# An antibody Fv against a bacterial DUF7710 domain-containing protein

The target, a bacterial DUF7710 domain-containing protein: MSRADNRVWVFQGSGSRNVSACFSGKENAERWIRQHALSGLLTAYPIDQPVYDWAVQSQIIRPTKDEQQTAQFIQNFSSAHLEHYHYEAGKEA

The starting Fv, with VH and VL each numbered sequentially: VH: QVQLQQSGPRLVRPSQTLSLTCAISGDSVTNSELAWSWIRQSPSRGLEWLGRTQYLFTFENDYAVSVKSRITVNPDTSRNQFTLQLNSVTPEDTALYYCARNGQFRHPFGIWGQGTLVTVSS VL: QSALTQPASVSGSPGQSITISCTGTSSDGYVIAEVSWYQQHPDKAPKVLLYEDKKRPSGVSSRFSGSKSGNTASLTISGLQAEDQADYHCSSVDFFPRWVFGGGTKLTVL

This is the structural model for those sequences.
């Protein structure tokens, strides 16, 4: 399986701090989002590569500051550079 | 129509606490699809996001690193407003302060208050 | 210093097109992500012109367009008009829901 095929699509609904679904493919996710007229954010996460490690390897951040190397920073890290799509009432917004 | 109306003192002495209030009309501070922020503007630093509060089953706050040790953003559901409290101010905190609303998921700041120029001086 | 670099000023004549750049700083290792653009007239709050790099809110003229290539985003104003004279700010969200802004660009219409 190539690196490009090794992602999971994660959905977080508007108004929720919880993830409510994960999908192996974007099309499956969009079908479910459309079926229920859902609003939220759909993001592609690399499998077995935490977002912080992915961002460092991809040169999106260079963690030169002590704050950027703390457990709090790493465990809460997310990036808008991950491929993502916004939905409102089932449709890409 | 959603509007943000600011109030608070325009002169604060060094070492004291800067406090500003932003009253919300046409929306609710508990609307979990929205976040409520404070942003300031000065000639030397331009626009600077300070922090926000968002209701996600309880109020969750995020603060800019530069002010994290001194800032509190307090929602008030009974008055449908939120306040900025910035402790231990110095003349470097002199700025035009705005409250603003944005959506969840990194949406832009679409609604702004009128702005309050706060001077920190002896 | 801002994590996003904009030219301090640009100028153009009515009817011309101008472009304002917004670049992430390489010294901090900052790579811009989703970029928004704001217009600010004197003594007024900023107003969203573009979000998600190039999307226009309802009511914003199609004369305003956006693009992004590498670590640089661009705002282009075509058919320049006198009322376009204002300050223009770019913003991007870094890690966490934390916004950074460019230093701003003053557009003068001559």
């Amino acid at each position: 399986m190539s690196r490009a095929d090794n992602r999971v699509w994660v959905f977080q609904g508007s108004g929720s701090r919880n993830v409510s679904a994960c999908f192996s493919g974007k099309e499956n996710a969009e079908r479910w989002i459309r079926q229920h007229a859902l609003s939220g954010l759909l993001t592609a996460y690399p499998i077995d590569q935490p977002v912080y490690d992915w961002a460092v390897q991809s040169q999106i951040i260079r963690p030169t500051k002590d704050e950027q190397q703390t457990a709090q920073f790493i465990q809460n890290f997310s990036s808008a550079h991950l491929e993502h799509y916004h939905y409102e009432a089932g449709k890409e917004a | 129509q959603v509007q943000l109306q600011q109030s608070g003192p325009r002169l604060v002495r060094p070492s004291q606490t800067l406090s500003l209030t932003c009253a919300i009309s046409g929306d609710s501070v508990t609307n979990s699809e929205l976040a409520w922020s404070w942003i300031r503007q000065s000639p030397s630093r331009g626009l600077e996001w300070l922090g926000r509060t968002q209701y996600l089953f309880t109020f969750e706050n995020d603060y800019a690193v530069s002010v994290k040790s001194r800032i509190t953003v307090n929602p008030d559901t009974s008055r449908n407003q939120f306040t900025l409290q910035l402790n231990s101010v110095t003349p470097e905190d002199t700025a035009l302060y705005y409250c603003a609303r944005n959506g969840q998921f990194r949406h832009p700041f679409g609604i702004w208050g009128q702005g309050t120029l706060v001077t920190v001086s002896s | 210093q801002s994590a996003l670099t904009q030219p301090a000023s640009v100028s153009g004549s009515p009817g011309q097109s101008i472009t304002i750049s917004c670049t992430g700083t390489s010294s901090d290792g900052y790579v811009i992500a989703e970029v928004s653009w704001y217009q600010q007239h004197p003594d007024k709050a900023p107003k969203v012109l573009l979000y998600e790099d190039k999307k226009r809110p309802s009511g914003v003229s199609s004369r305003f367009s956006g693009s992004k290539s590498g670590n640089t985003a661009s705002l282009t104003i075509s058919g320049l008009q006198a009322e376009d004279q204002a300050d223009y700010h770019c913003s991007s969200v870094d890690f966490f829901p934390r916004w950074v802004f460019g230093g701003g660009t003053k557009l003068t219409v001559l």

All structures and changes in binding described here come from computation, and none has been measured.

## The VH loops and the target segment from Q12 to N18

The first variant, VH F57D in CDR-H2, is predicted to bind more tightly than the starting design. The phenylalanine only grazes target R17 and N18, and the aspartate makes similarly light contact with R17, but the neighbouring VH L56 gains a backbone hydrogen bond to that arginine. A small, negatively charged side chain probably suits the surroundings of a positive residue better than a ring with little to rest on. This variant becomes the reference, the best design so far, on which the next mutation is made and judged.

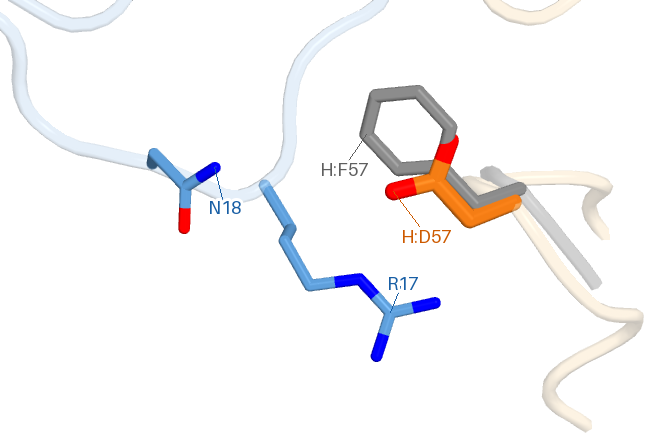
VH F57D beside target R17 and N18, with the old side chain in gray, the new one in orange and target residues in blue. Here and below, any dashes link polar atoms that lie close in one sampled model; the description keeps to bonds found in a majority of the models.

In CDR-H3, VH F105L is predicted to diminish binding severely. The phenylalanine lies against target Q12, G13, S14, G40 and L41, where two glycines offer the kind of exposed backbone that a flat ring covers well. With leucine, the complex cannot be modelled with confidence, so its contacts are unknown. The ring appears to be an anchor that a smaller, branched hydrocarbon cannot replace, and it stays.

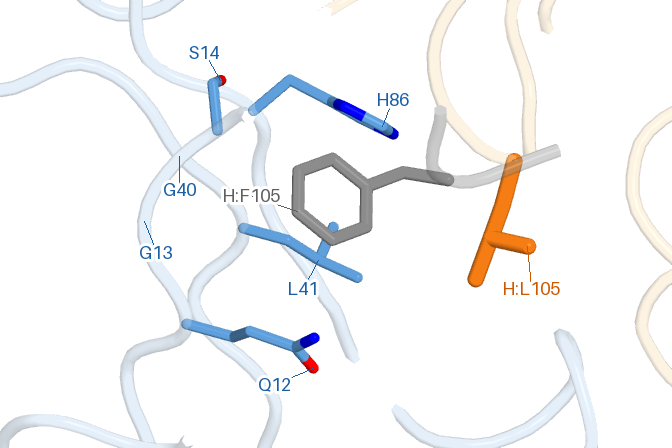
VH F105L with target Q12, G13, S14, G40, L41 and H86.

The CDR-H2 mutation VH L56T is predicted to be harmful. Leucine rests on target G15 and S16 while its backbone hydrogen-bonds to R17. Threonine contacts only R17, without that bond. The shorter, more polar side chain seems unable to span this target loop, and the reference keeps leucine.

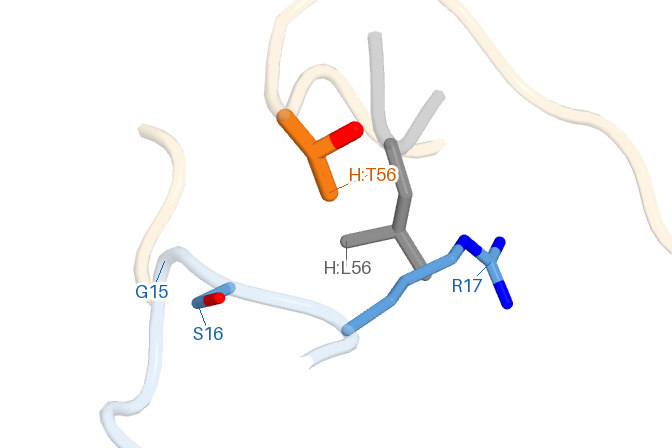
VH L56T next to target G15, S16 and R17.

VH P108Y, in CDR-H3, is predicted to boost binding. Neither proline nor tyrosine makes a lasting contact with the target, but the residues before them shift. VH R106 leaves target A80, settles against H86 and forms a hydrogen bond to the backbone of A93. Meanwhile VH H107 gives up its packing with target H86, and VH F105 its contact with target S14. Proline restricts the backbone, so replacing it may let the loop sit more favorably, although no direct contact explains the gain. The mutation is carried forward.

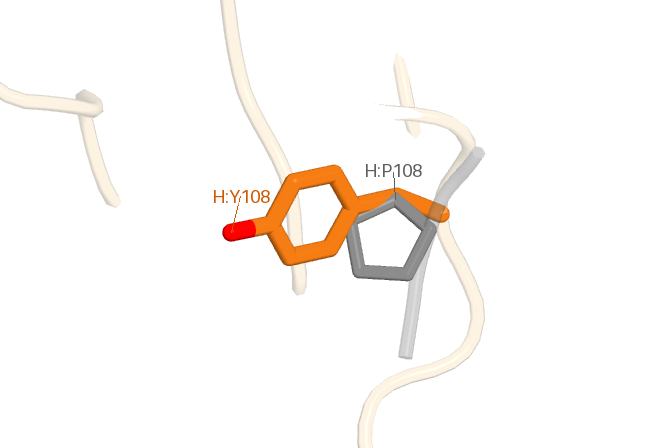
VH P108Y, with no target residue near enough to be drawn.

With VH S32R in CDR-H1, predicted binding is essentially unchanged. Serine touches target G15. Arginine keeps that contact and adds a hydrogen bond to the glycine's backbone, while VH V65 in the framework comes against target E67. The cost of ordering a long, flexible side chain may cancel what these contacts offer. The reference retains serine.

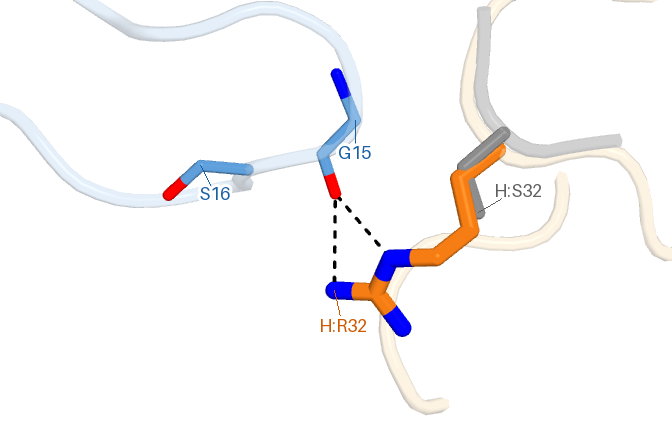
VH S32R alongside target G15 and S16.

## The VL loops and the target surface from I60 to H81

VL V31Y, in CDR-L1, is predicted to be harmless but brings no advantage. Valine packs against target I60 and H81, and its backbone hydrogen-bonds to H81. Tyrosine preserves that bond and exchanges the packing for a hydrogen bond between its own backbone and that of target I60. The position seems to work largely through its main chain, which would explain why two such different residues serve equally. Valine is kept.

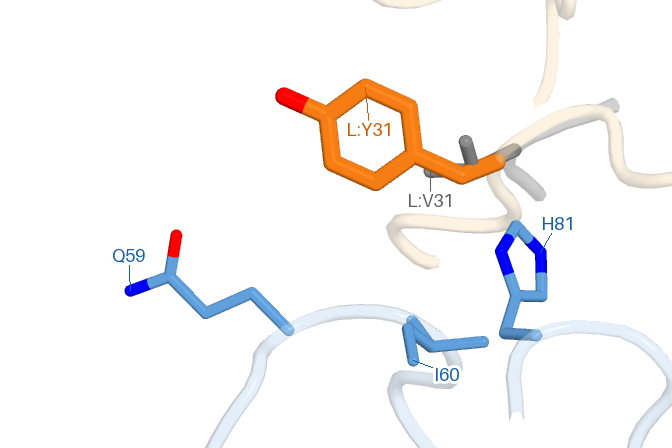
VL V31Y with target Q59, I60 and H81.

The variant carrying VL P97D in CDR-L3 is predicted to bind more tightly. Proline has no persistent contact with the target, whereas aspartate both touches target S78 and hydrogen-bonds to it. In addition, VL F95 gains a main-chain hydrogen bond with the backbone of S78, and VL F96 gains packing against target F73. A carboxylate is a good acceptor for a serine hydroxyl, and removing proline may also help the loop fit this surface. The variant becomes the new reference.

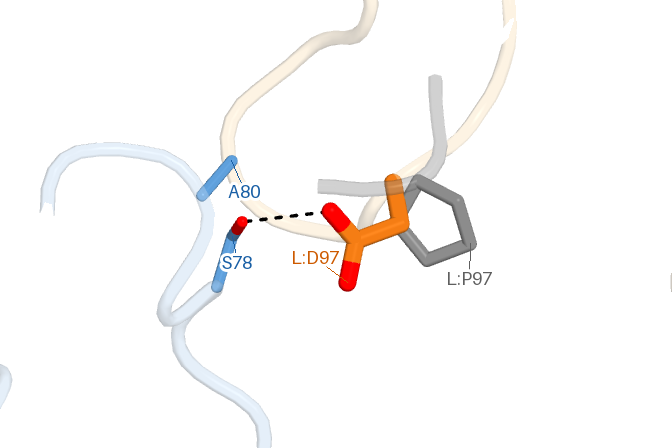
VL P97D near target S78 and A80.

At the same position, VL D97L is predicted to diminish binding. Leucine still lies against target S78, but its side chain cannot form the hydrogen bond. Elsewhere, a salt bridge that VH D57 makes with target R17 in the current reference is also lost. Since aspartate outperforms both proline and leucine, its polar group probably matters beyond any freedom given to the backbone. Aspartate remains.

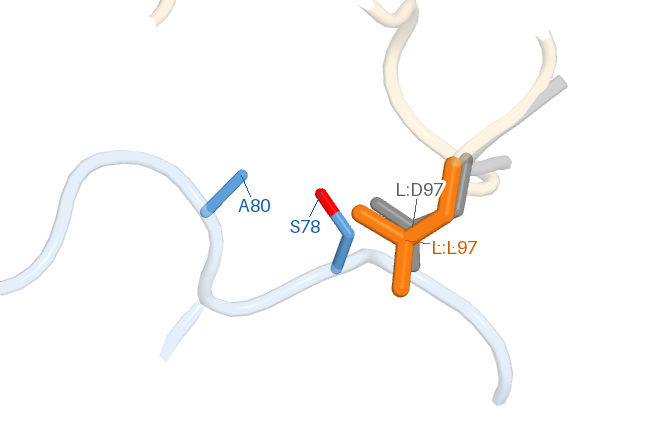
VL D97L near target S78 and A80.

Weaker binding is predicted for VL D28L in CDR-L1. The aspartate forms a salt bridge with target K65, and its backbone hydrogen-bonds to target Q68. Leucine makes neither interaction and merely brushes the lysine. Packing is redistributed too: VL A33, VL E34 and VL F96 gain contact with target A80, H84 and F77 respectively, while VL F95 loses target F73. The added packing apparently cannot make up for the lost polar interactions, and the mutation is dropped.

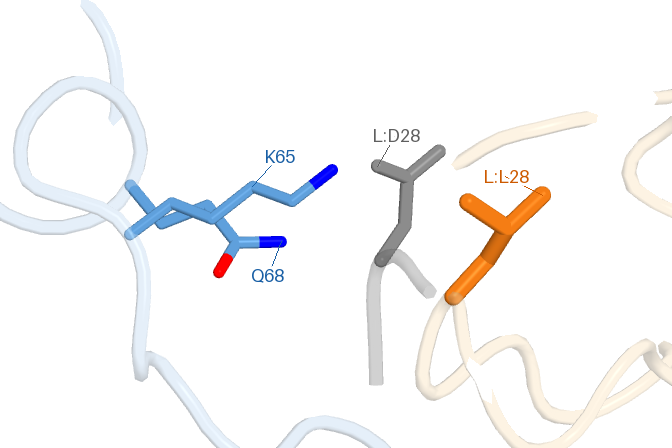
VL D28L with target K65 and Q68.

In CDR-L3, VL F95I is predicted to be harmful. Phenylalanine nestles against two target rings, F73 and F77, and shares a backbone hydrogen bond with S78. Isoleucine retains only F73. The losses extend to the salt bridge from VL D28 to target K65, the contact of VL F96 with target N76, and the hydrogen bond from VL D97 to target S78. This suggests that the ring helps position both VL loops as well as filling an aromatic patch. The reference is unchanged.

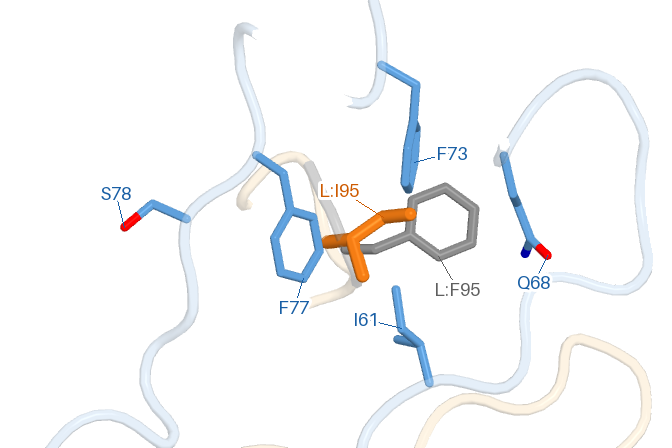
VL F95I among target I61, Q68, F73, F77 and S78.

One residue along, the VL F96L variant is predicted to bind about as tightly as the reference. Leucine covers target F73 and N76 just as phenylalanine does, and VL D28 picks up hydrogen bonds with target Q68 and the backbone of R62. An aromatic ring thus seems unnecessary here if a nonpolar side chain reaches the same surface. With no clear gain, phenylalanine is retained.

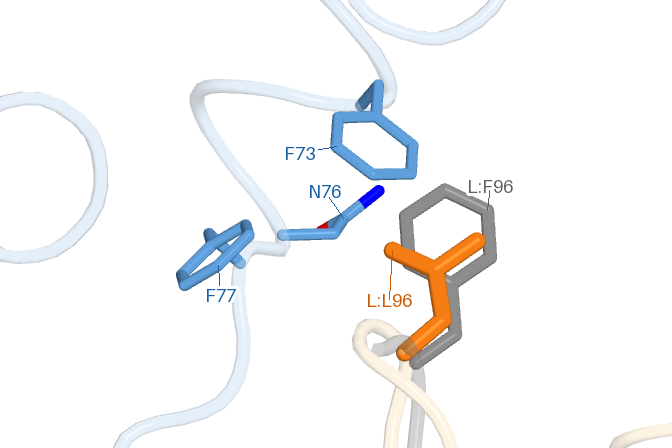
VL F96L with target F73, N76 and F77.

## The CDR1 loops and the aromatic patch facing CDR-L3

VH E33I, in CDR-H1, is predicted to be harmless. Glutamate and isoleucine both lean on target S14, which suggests that this contact does not depend on charge. The salt bridge between VH D57 and target R17 disappears without an evident penalty, so that bridge alone may contribute little. The mutation is not adopted.

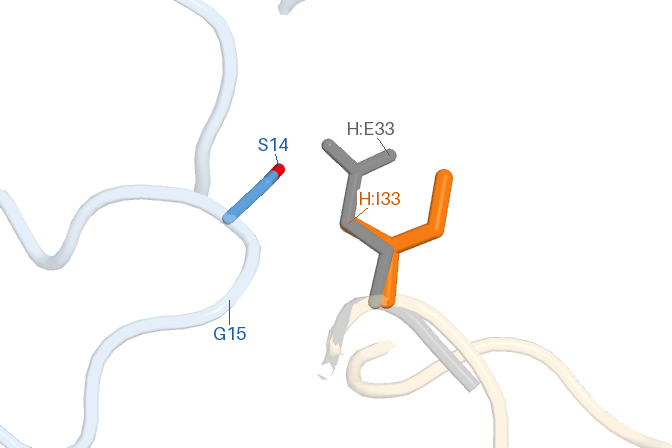
VH E33I beside target S14 and G15.

Back in CDR-L3, the VL F95L variant is predicted to bind more weakly. Leucine keeps the contacts with target F73 and F77 and adds I61, and VL K55 gains a hydrogen bond to the backbone of target A93. However, the main-chain bond to target S78 is gone. As with isoleucine, so are the interactions of VL D28, VL F96 and VL D97 with target K65, N76 and S78. Reaching the hydrophobic patch appears insufficient, and the shape of the ring probably holds the surrounding polar groups in register. Phenylalanine stays.

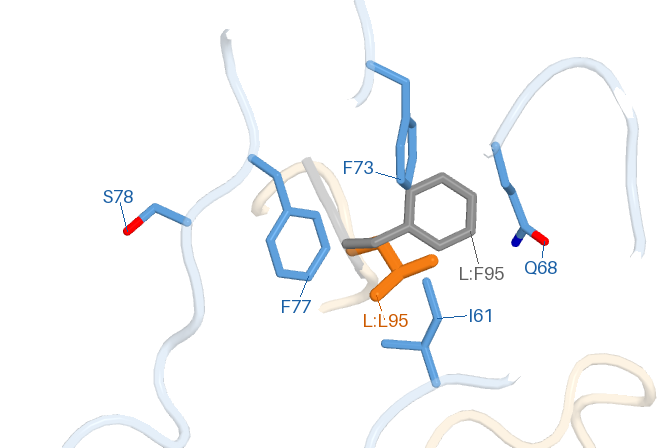
VL F95L among target I61, Q68, F73, F77 and S78.

The adjacent mutation VL F96V is predicted to diminish binding. Where phenylalanine sits against target F73 and N76, valine only skims N76, F77 and S78. VL D28 loses its salt bridge to target K65 and VL D97 its hydrogen bond to target S78, although VL K55 gains one to the backbone of target A93. Because leucine is tolerated here, the likely problem is that valine is shorter and branches next to the backbone, leaving target F73 out of reach. The variant is set aside.

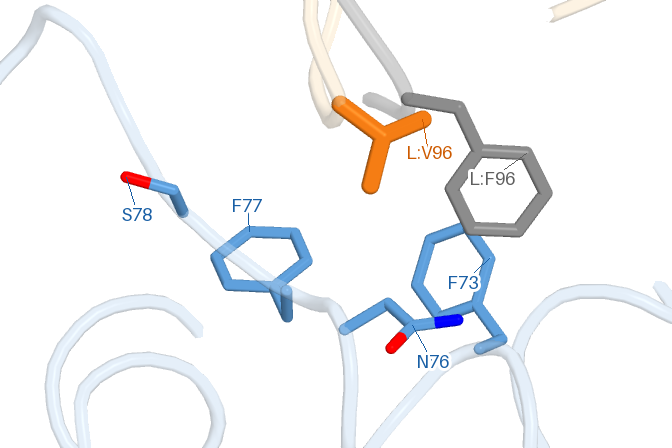
VL F96V with target F73, N76, F77 and S78.

Trimming a CDR-H1 side chain with VH E33A leaves predicted binding much as it was. Glutamate's packing against target S14 gives way to glancing contact with S14 and G15. Glutamate, isoleucine and alanine all perform similarly, so this side chain probably carries little of the interface. The reference keeps glutamate.

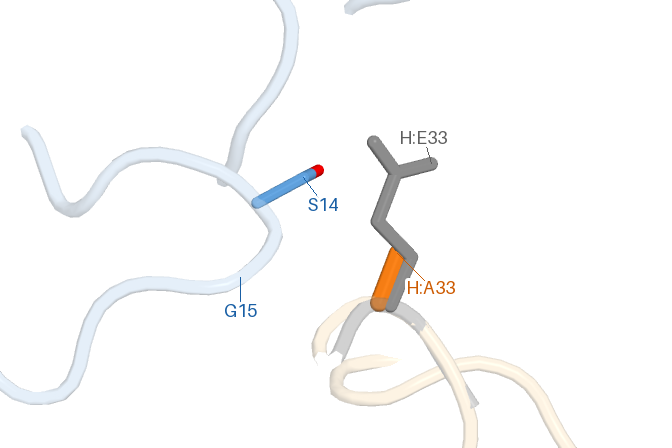
VH E33A beside target S14 and G15.

VL E34L, in CDR-L1, is predicted to be harmful. Glutamate hydrogen-bonds to target H84, whereas leucine loses that bond and rests on target A80. The hydrogen bond from VL D97 to target S78 also disappears. A histidine can donate a hydrogen bond to a carboxylate, and a small nonpolar contact with alanine seems a poor exchange. Glutamate is retained.

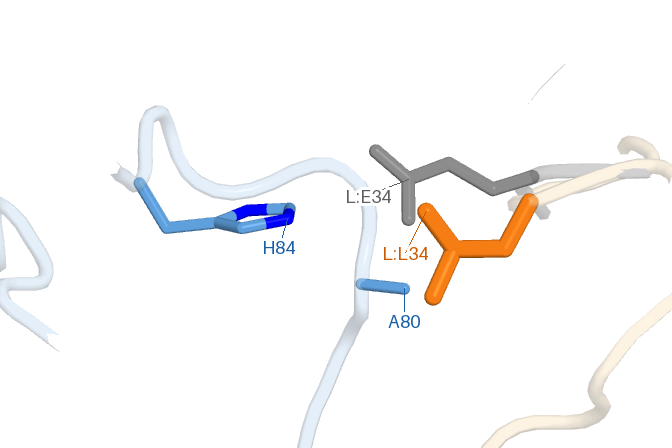
VL E34L with target A80 and H84.

## The interface as a whole

The best design of the series combines VH F57D, VH P108Y and VL P97D. It is predicted to bind far more tightly than the starting Fv, and its interface is modelled with confidence.

Its sequence: VH: QVQLQQSGPRLVRPSQTLSLTCAISGDSVTNSELAWSWIRQSPSRGLEWLGRTQYLDTFENDYAVSVKSRITVNPDTSRNQFTLQLNSVTPEDTALYYCARNGQFRHYFGIWGQGTLVTVSS VL: QSALTQPASVSGSPGQSITISCTGTSSDGYVIAEVSWYQQHPDKAPKVLLYEDKKRPSGVSSRFSGSKSGNTASLTISGLQAEDQADYHCSSVDFFDRWVFGGGTKLTVL

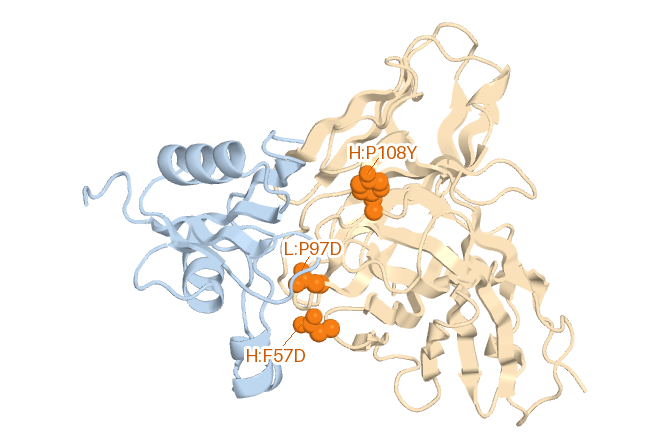
The whole final complex, with the target in pale blue, the binder in pale orange and the side chains that differ from the start as orange spheres.

The predictions favor phenylalanine at two separate sites: VH 105, over the target strands bearing G13 and G40, and VL 95, against target F73 and F77. Nonpolar side chains with enough reach support them, namely leucine at VH 56 along target G15 to R17, and phenylalanine or leucine at VL 96 against target F73 and N76.

Around this packing, the predictions favor acidic side chains facing positive charges or hydrogen-bond donors. VH D57 faces target R17, while VL D28, VL E34 and VL D97 pair with target K65, H84 and S78 respectively. Tyrosine is preferred to proline at VH 108, apparently through its effect on the loop. VH E60, VH Q104, VH R106, VL Y30 and VL E52 also make polar contacts in the final model, though no variant tests them.

VH 32, VH 33 and VL 31 accept the substitutions tried, without predicted benefit. The changes to avoid are aliphatic replacements for the rings at VH 105 and VL 95, short branched residues at VH 56 and VL 96, and hydrophobic replacements for the acidic residues at VL 28, VL 34 and VL 97.